# Fitting a minibinder to a Bacillales nucleotidyltransferase

A tyrosine sits on one of this target's helices, its ring offering a flat surface for packing and its hydroxyl a hydrogen bond. It shares the site with charged helical residues and a greasy loop. The target is a nucleotidyltransferase family protein from Bacillales, possibly just one domain, and the binder has 63 residues in three helices and a short tail.

Target: MNTTEEVTLFLENDDELMRLLTTVASLNLPDWWICAGYVRAKIWDDVHGYPVPTPTEDVDVIYFDQSHNDEAIEKEYEAQLYALLPNVAWSVKNQARMHLVNQLPPYQSATDALAHFPETVTAIGVSLDNSGRLKLAAPYGIDDIIGLKLRPTPAFEDGSPHHHIYQARIQNKNWQATWPKLQEVDVTRHGL

Starting binder: MDDEEEAYRIYKEAKRIFRELIAIAAENGDDEKMRRLIELYVALYRIFRKINGNFDFLYYEDR

Predicted complex (target, then binder):
């Protein structure tokens, strides 16, 4: 895989992911995406040539609704998803409130919130269009994801007030134990 | 370890246990138990907020 179109077709051919997307679509959430670790793992498994999916973590669902942004509403959507697919570790977060939790400026959309995730490889989401076809959001492209490069997004770069969150995640997530070809980009040489 | 970190750790473990119990009830075809466990899973969040008094999750830990 080398292009956004190839990544999109790869993900659309994943029956498990398409079942999850169809299930989330039934909630009729505004500006919704399945994102981050679940999507990232599907791509990293393929780039490593793994014949069987690695164990899945949470399935992260995001949406953007400024009109109904109480966290309790997210838990009601989680309950609906558990009733539909009880074996999936659902997480539902309205990005219209998450800037408060993340101590960032307000987001303009779910994909704007993706652009403020800690790593470029985490800033990826998938949804369905009106015809039921998979659509991909990757604010920083797919090159770091397929190239196995660990790099902060601008909000988490060295010198930002949140850089320590990126550093802690790289140290604690231990992604290289599952995906040993991952390489952290040397940020100390950035801007030479 | 401070009280907020310990409460958050306990909440994560309880959440994991409820997710597992929901999945087992679904496997067994026990729809009534599954529905009750989902209700308790939602209630766990409310109990945690009430006990903790501080709702400062490390949101990025779960991504």
């Amino acid at each position: 895989m080398n292009t956004t179109e190839e990544v999109t077709l790869f993900l659309e051919n994943d029956d498990e992911l398409m079942r999850l997307l169809t299930t989330v679509a039934s909630l009729n959430l505004p500006d919704w995406w399945i994102c981050a670790g679940y999507v990232r793992a599907k791509i990293w498994d393929d780039v490593h040539g793994y014949p069987v999916p690695t164990p899945t973590e949470d399935v992260d669902v995001i949406y953007f609704d400024q009109s109904h942004n109480d966290e309790a509403i997210e838990k009601e959507y989680e309950a609906q998803l558990y009733a539909l697919l009880p074996n999936v570790a659902w997480s539902v977060k309205n990005q219209a409130r998450m800037h408060l939790v993340n101590q960032l400026p307000p987001y303009q959309s779910a994909t704007d919130a993706l652009a403020h995730f800690p790593e470029t490889v985490t800033a990826i989401g998938v949804s369905l269009d009106n015809s039921g076809r998979l659509k991909l959001a990757a604010p920083y492209g797919i090159d770091d994801i397929i190239g196995l490069k660990l790099r902060p997004t601008p909000a988490f770069e060295d010198g930002s007030p949140h850089h320590h969150i990126y550093q802690a995640r790289i140290q604690n997530k231990n992604w290289q134990a599952t995906w040993p070809k991952l390489q952290e980009v040397d940020v100390t040489r950035h801007g030479l | 370890m401070d009280d907020e970190e310990e409460a958050y750790r306990i909440y994560k473990e309880a959440k994991r246990i409820f997710r597992e119990l929901i999945a087992i009830a679904a496997e067994n075809g026990d729809d009534e138990k599954m529905r009750r466990l989902i209700e308790l899973y939602v209630a766990l969040y409310r109990i945690f907020r009430k006990i903790n008094g501080n709702f400062d999750f490390l949101y990025y830990e779960d991504r």

Every structure and every shift in binding described here comes from computation, not experiment. Each step alters the parent, the best design so far, and changes always refer to the binder.

## 1. Two helices and the tail

Problem: What does R19E + I38W + E61R + R63L do?

Solution: It is predicted to diminish binding. In the parent, R19 forms a salt bridge with target D58 and hydrogen-bonds to target Y82, the tyrosine above, which I38 also touches. E61 and R63 meet target K173 through backbone hydrogen bonds. The variant has no reliable placement, so the charge reversals and added bulk cannot be judged separately.

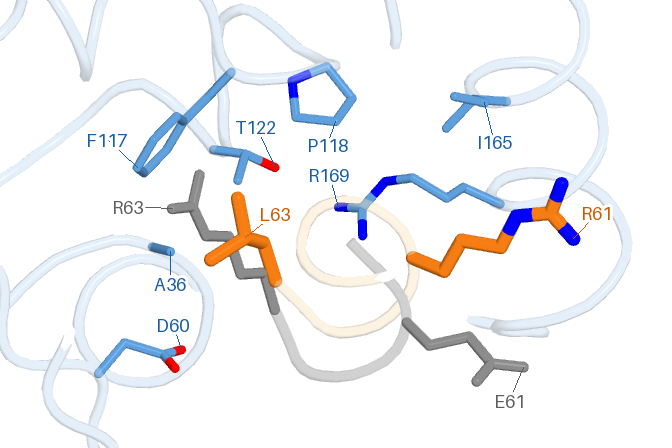
R63L and E61R near target F117, P118 and R169, with old side chains gray, new ones orange and target residues blue. Only one of the repeated predictions is pictured each time, with dashes for its possible hydrogen bonds; the description keeps to bonds found in a majority of the models.

## 2. Across the chain

Problem: How does I22V + R49I + Y60S + E61H fare?

Solution: The modelled interaction gets weaker, and the binder's position becomes uncertain. The parent's Y60, in helix 3, hydrogen-bonds to target N102 and nestles against target F117, P118 and F156. Serine is too small to fill that space, a plausible cost, though the other changes may contribute.

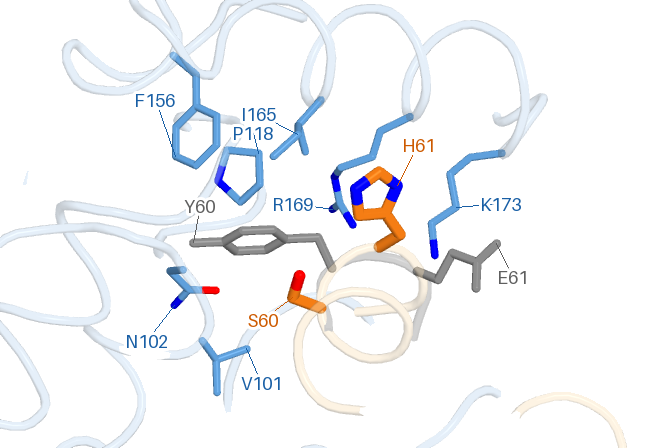
Y60S and E61H near target N102, P118, F156 and K173.

## 3. Helix 1 and the far end

Problem: What follows from A23Q + Y60M + R63W?

Solution: Predicted binding is impaired. Methionine cannot reproduce Y60's side-chain hydrogen bond, while glutamine and tryptophan add bulk where A23 meets target N87 and R63 meets target F117. With no dependable model of the complex, each remains a suspect.

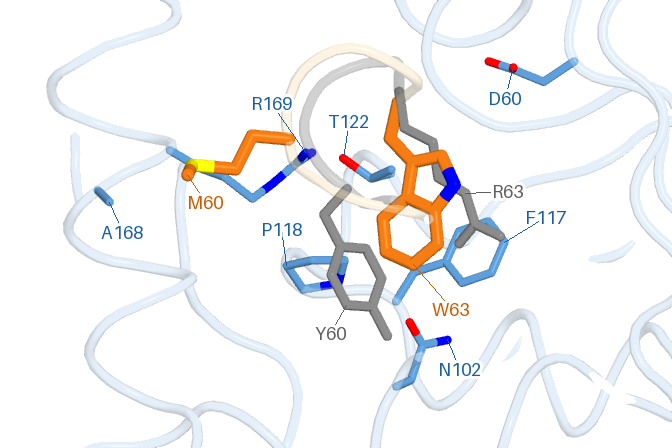
R63W and Y60M near target N102, F117 and P118.

## 4. Leucine in helix 3

Problem: What is the effect of Y59L?

Solution: This change is predicted to impair binding. Y59 lies against target K93 and M98 in the parent. Leucine keeps the greasy character, yet the variant finds no convincing fit, and these contacts do not explain why.

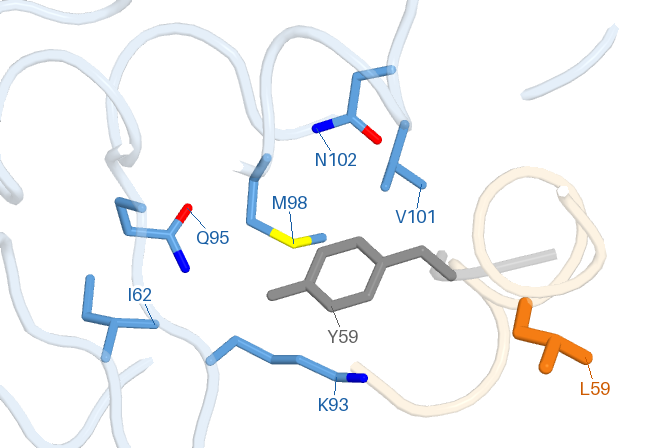
Y59L near target K93, Q95 and M98.

## 5. Isoleucine in helix 1

Problem: What does R19I do?

Solution: It is predicted to boost binding and becomes the parent. Isoleucine gives up arginine's salt bridge and hydrogen bonds but still rests on target Y82. Nearby, binder K15 gains a salt bridge with target E78, while I22 moves onto target A83 and A23 onto target P86. A compact hydrophobic side chain may let the helix seat better.

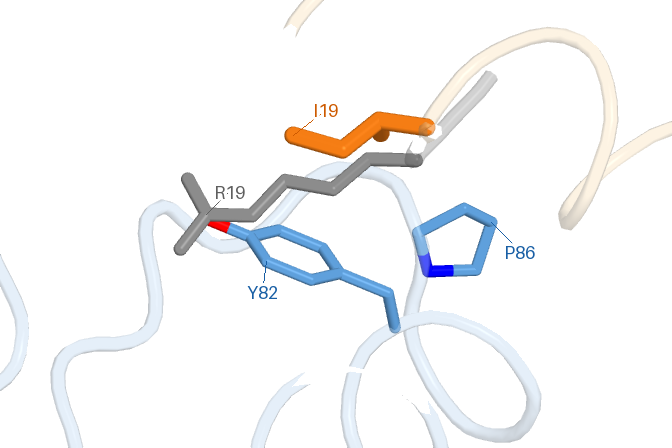
R19I near target Y82 and P86, with the old binder laid onto the new pose.

## 6. Loop and tail

Problem: How does G53R + D62H + R63I turn out?

Solution: The modelled interaction gets much stronger, and all three changes carry forward. H62 hydrogen-bonds to target D58, which aspartate only grazed and would tend to repel. I63 keeps the contact with target F117 and adds target A36, D60 and T122. Position 53 has no lasting contact before or after, so the tail is the likelier source, though no change is tested alone.

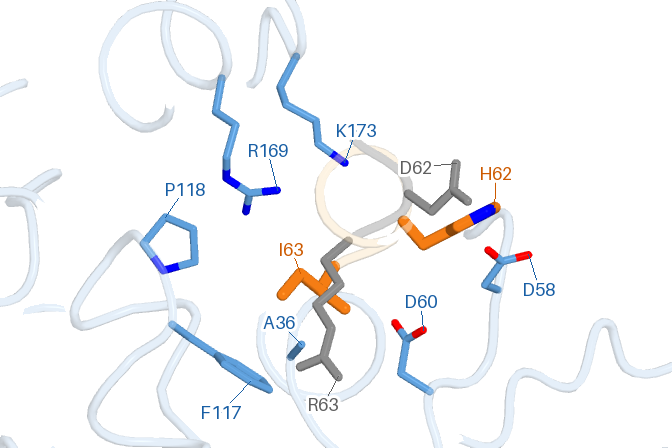
R63I and D62H near target A36, D58, D60 and F117.

## 7. Early in helix 1

Problem: What happens with Y11N?

Solution: Predicted binding falls sharply, leaving no trustworthy placement. Y11 only brushes target K75, too little to explain the result. The ring may support the binder's own fold.

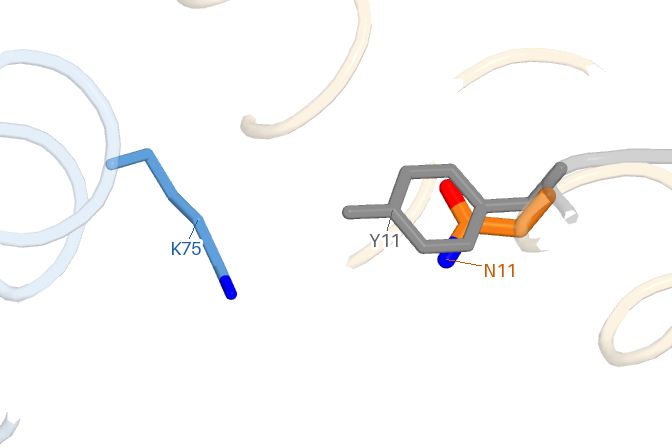
Y11N near target K75, with the variant laid onto the parent's pose.

## 8. Glutamate in helix 3

Problem: What comes of Y59E?

Solution: Predicted binding is essentially unchanged, and the parent stays. Tyrosine touches target K93, M98 and F117 and hydrogen-bonds to target Q95, whereas glutamate keeps only M98. The ring seems dispensable here, although leucine fared poorly in an earlier parent.

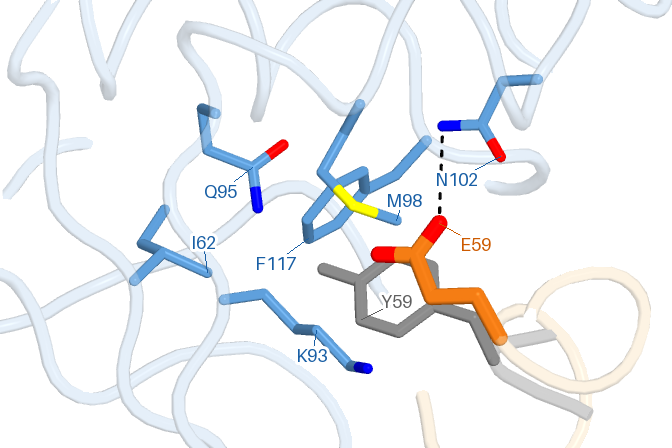
Y59E near target K93, Q95, M98 and F117.

## 9. Both ends of the interface

Problem: What does K15R + Y60L + I63E do?

Solution: It is predicted to diminish binding greatly, and the complex cannot be modelled with confidence. Arginine preserves the charge that pairs K15 with target E78. Leucine, however, removes Y60's hydroxyl, and glutamate puts a negative charge where I63 lies against target F117 and D60. Either could be costly.

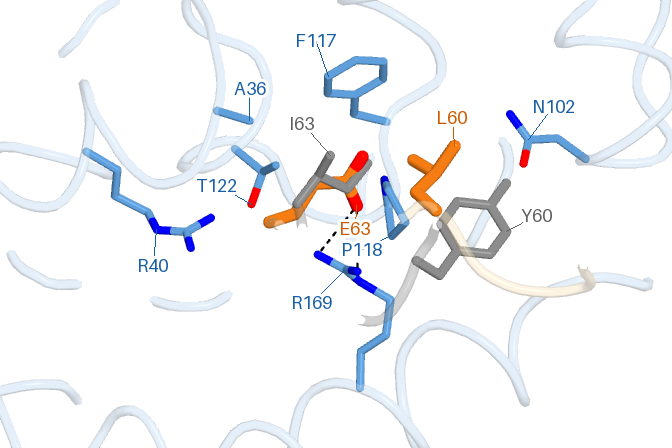
I63E and Y60L near target A36, N102, F117 and P118.

## 10. Charges on helices 2 and 3

Problem: How does Y45K + R49D + Y59E fare?

Solution: The modelled interaction gets far weaker. Y45 and R49 both hold target E71 in the parent, by a hydrogen bond and a salt bridge respectively. K45 instead lands by target A89 and W90, and D49 sits near the like charge of target E78. Since Y59E alone is neutral, suspicion falls on helix 2.

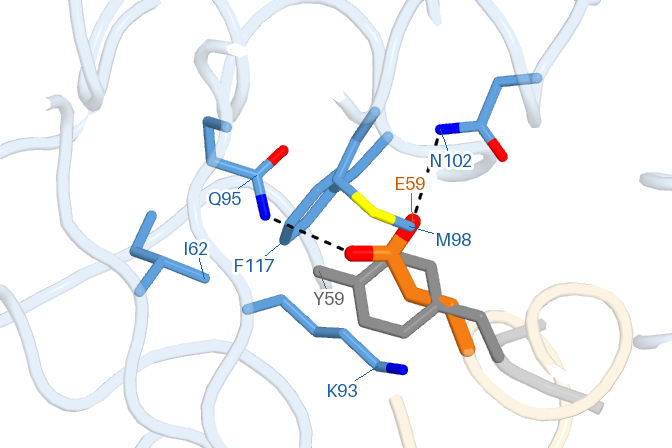
Y59E near target Q95, M98 and N102.

## 11. From helix 2 to the tail

Problem: What follows from R46L + F48A + Y59E + E61D?

Solution: This set is predicted to improve binding and becomes the parent. The binder shifts, and D61 forms salt bridges with target R169 and K173, where E61 had only a backbone hydrogen bond. L46 gives up a salt bridge with target D70, and neither A48 nor E59 keeps a regular target contact. The new charge pairing may outweigh the losses, but its share is not isolated.

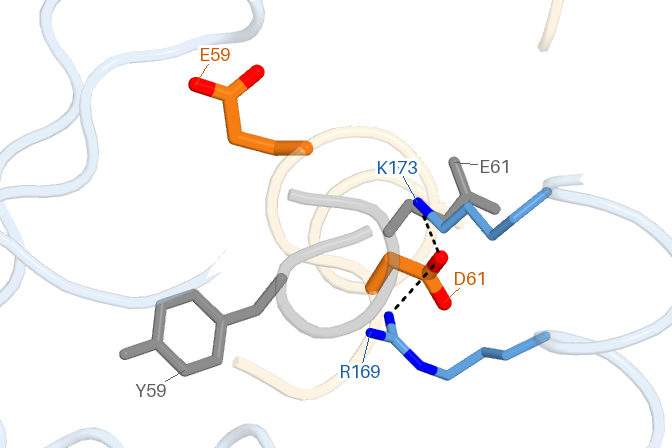
Y59E and E61D with target R169 and K173, the old binder laid onto the new pose.

## 12. Late in helix 2

Problem: What does R49D do alone?

Solution: Binding is predicted to diminish. The salt bridge with target E71 becomes a meeting of negative charges, and binder D61 loses its bridge to target K173. Binder D56 gains bridges to target K93 and R97, apparently too little compensation.

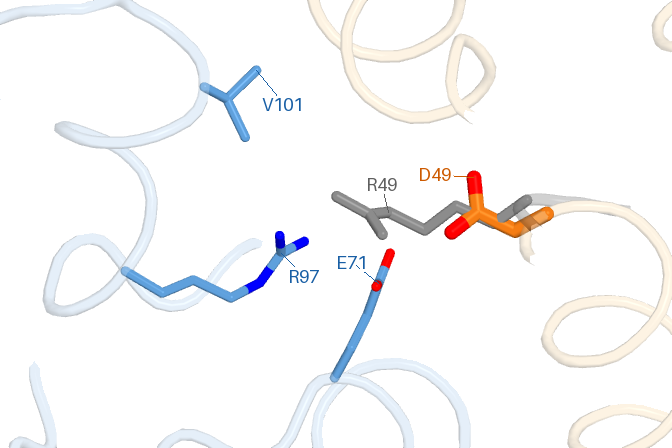
R49D near target E71, R97 and V101.

## 13. Glycine in helix 3

Problem: What is the effect of D56G?

Solution: The modelled interaction weakens. The contact with target V101 disappears and the binder shifts, giving E59 hydrogen bonds to target Q95 and N102 but pulling D61 off target R169. Glycine's flexibility may loosen the helix that positions the tail.

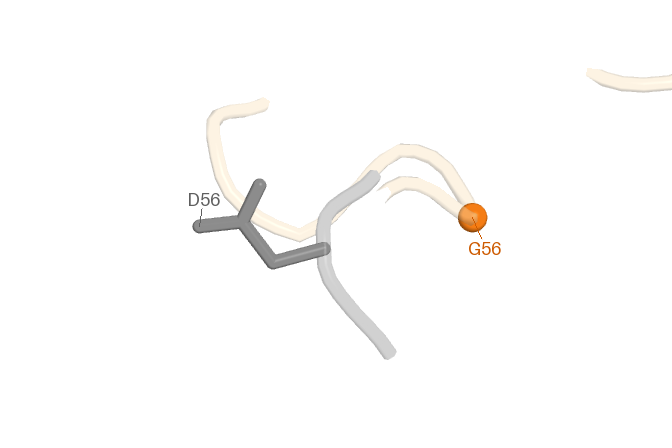
D56G, with the old binder laid onto the new pose and no target residue close enough to draw.

## 14. Away from the contacts

Problem: How does E39D + I47E + F57I turn out?

Solution: It is predicted to impair binding severely. None of these positions consistently touches the target in the parent, yet the binder docks differently, with D39 hydrogen-bonding to target N87. Altering the hydrophobic I47 and F57 might disturb the fold, but the contacts cannot settle this.

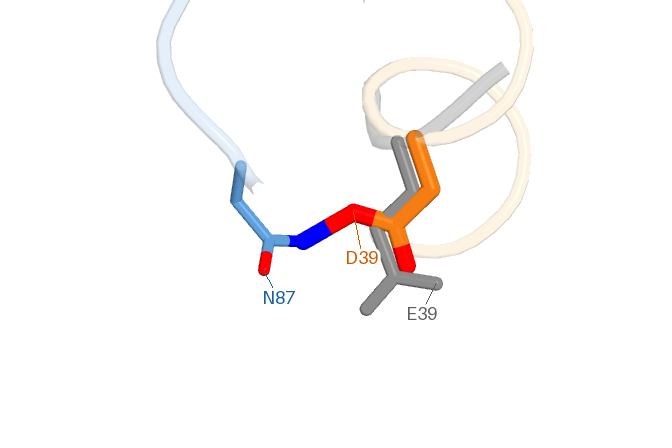
E39D near target N87, with the old binder laid onto the new pose.

## 15. Lysine in helix 2

Problem: What does Y45K do alone?

Solution: The modelled interaction gets much weaker, with no well-defined docking. Y45 hydrogen-bonds to target E71 and lies against both it and target K75. Lysine could in principle pair with E71, but it lacks the broad ring and brings positive charge toward K75.

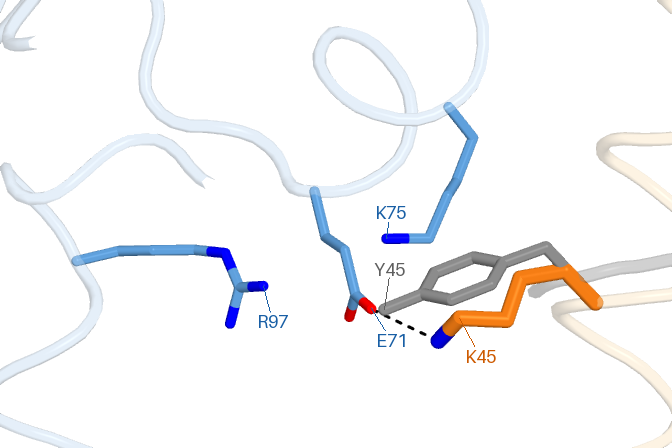
Y45K near target E71, K75 and R97.

## 16. Aspartate in helix 2

Problem: And what of Y45D?

Solution: Predicted binding drops steeply, and the placement is again uncertain. Aspartate is short and shares the charge of target E71. With both charges faring badly, the site probably favors tyrosine's neutral ring and hydroxyl.

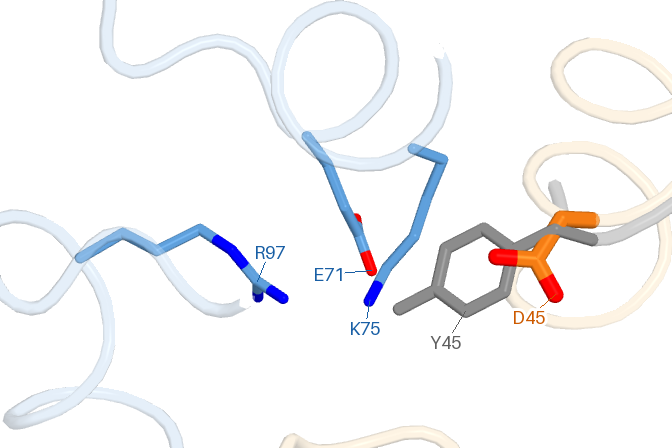
Y45D near target E71, K75 and R97, with the variant laid onto the parent's pose.

## What the target wants

The best design comes from step 11 and carries R19I + R46L + F48A + G53R + Y59E + E61D + D62H + R63I. Its interface is modelled with confidence, and it is predicted to bind far more strongly than the starting binder.

Final binder: MDDEEEAYRIYKEAKRIFIELIAIAAENGDDEKMRRLIELYVALYLIARKINRNFDFLEYDHI

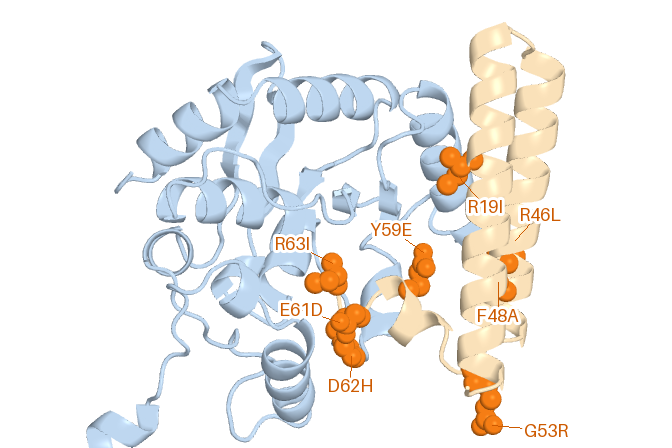
The final complex, with the target pale blue, the binder pale orange and side chains that differ from the start as orange spheres.

Along the target helix bearing Y82, the predictions favor a compact hydrophobic residue at binder position 19, tyrosine at 45 and a positive charge at 49, the last two holding target E71. Binder I22, I38, Y41 and V42 fill out the packing, and K15 pairs with target E78.

At the other end, the favored design has aspartate at 61 for target R169 and K173, histidine at 62 against target I165, and isoleucine at 63 against target F117. Binder Y60 now hydrogen-bonds to target K75 and R97, and every variant replacing it is predicted to bind more weakly. The evidence for these four positions comes only from grouped changes.

The predictions argue against lysine or aspartate at 45, aspartate at 49 and glycine at 56. They also favor keeping Y11 and, less certainly, I47 and F57, even though these residues make little or no contact with the target.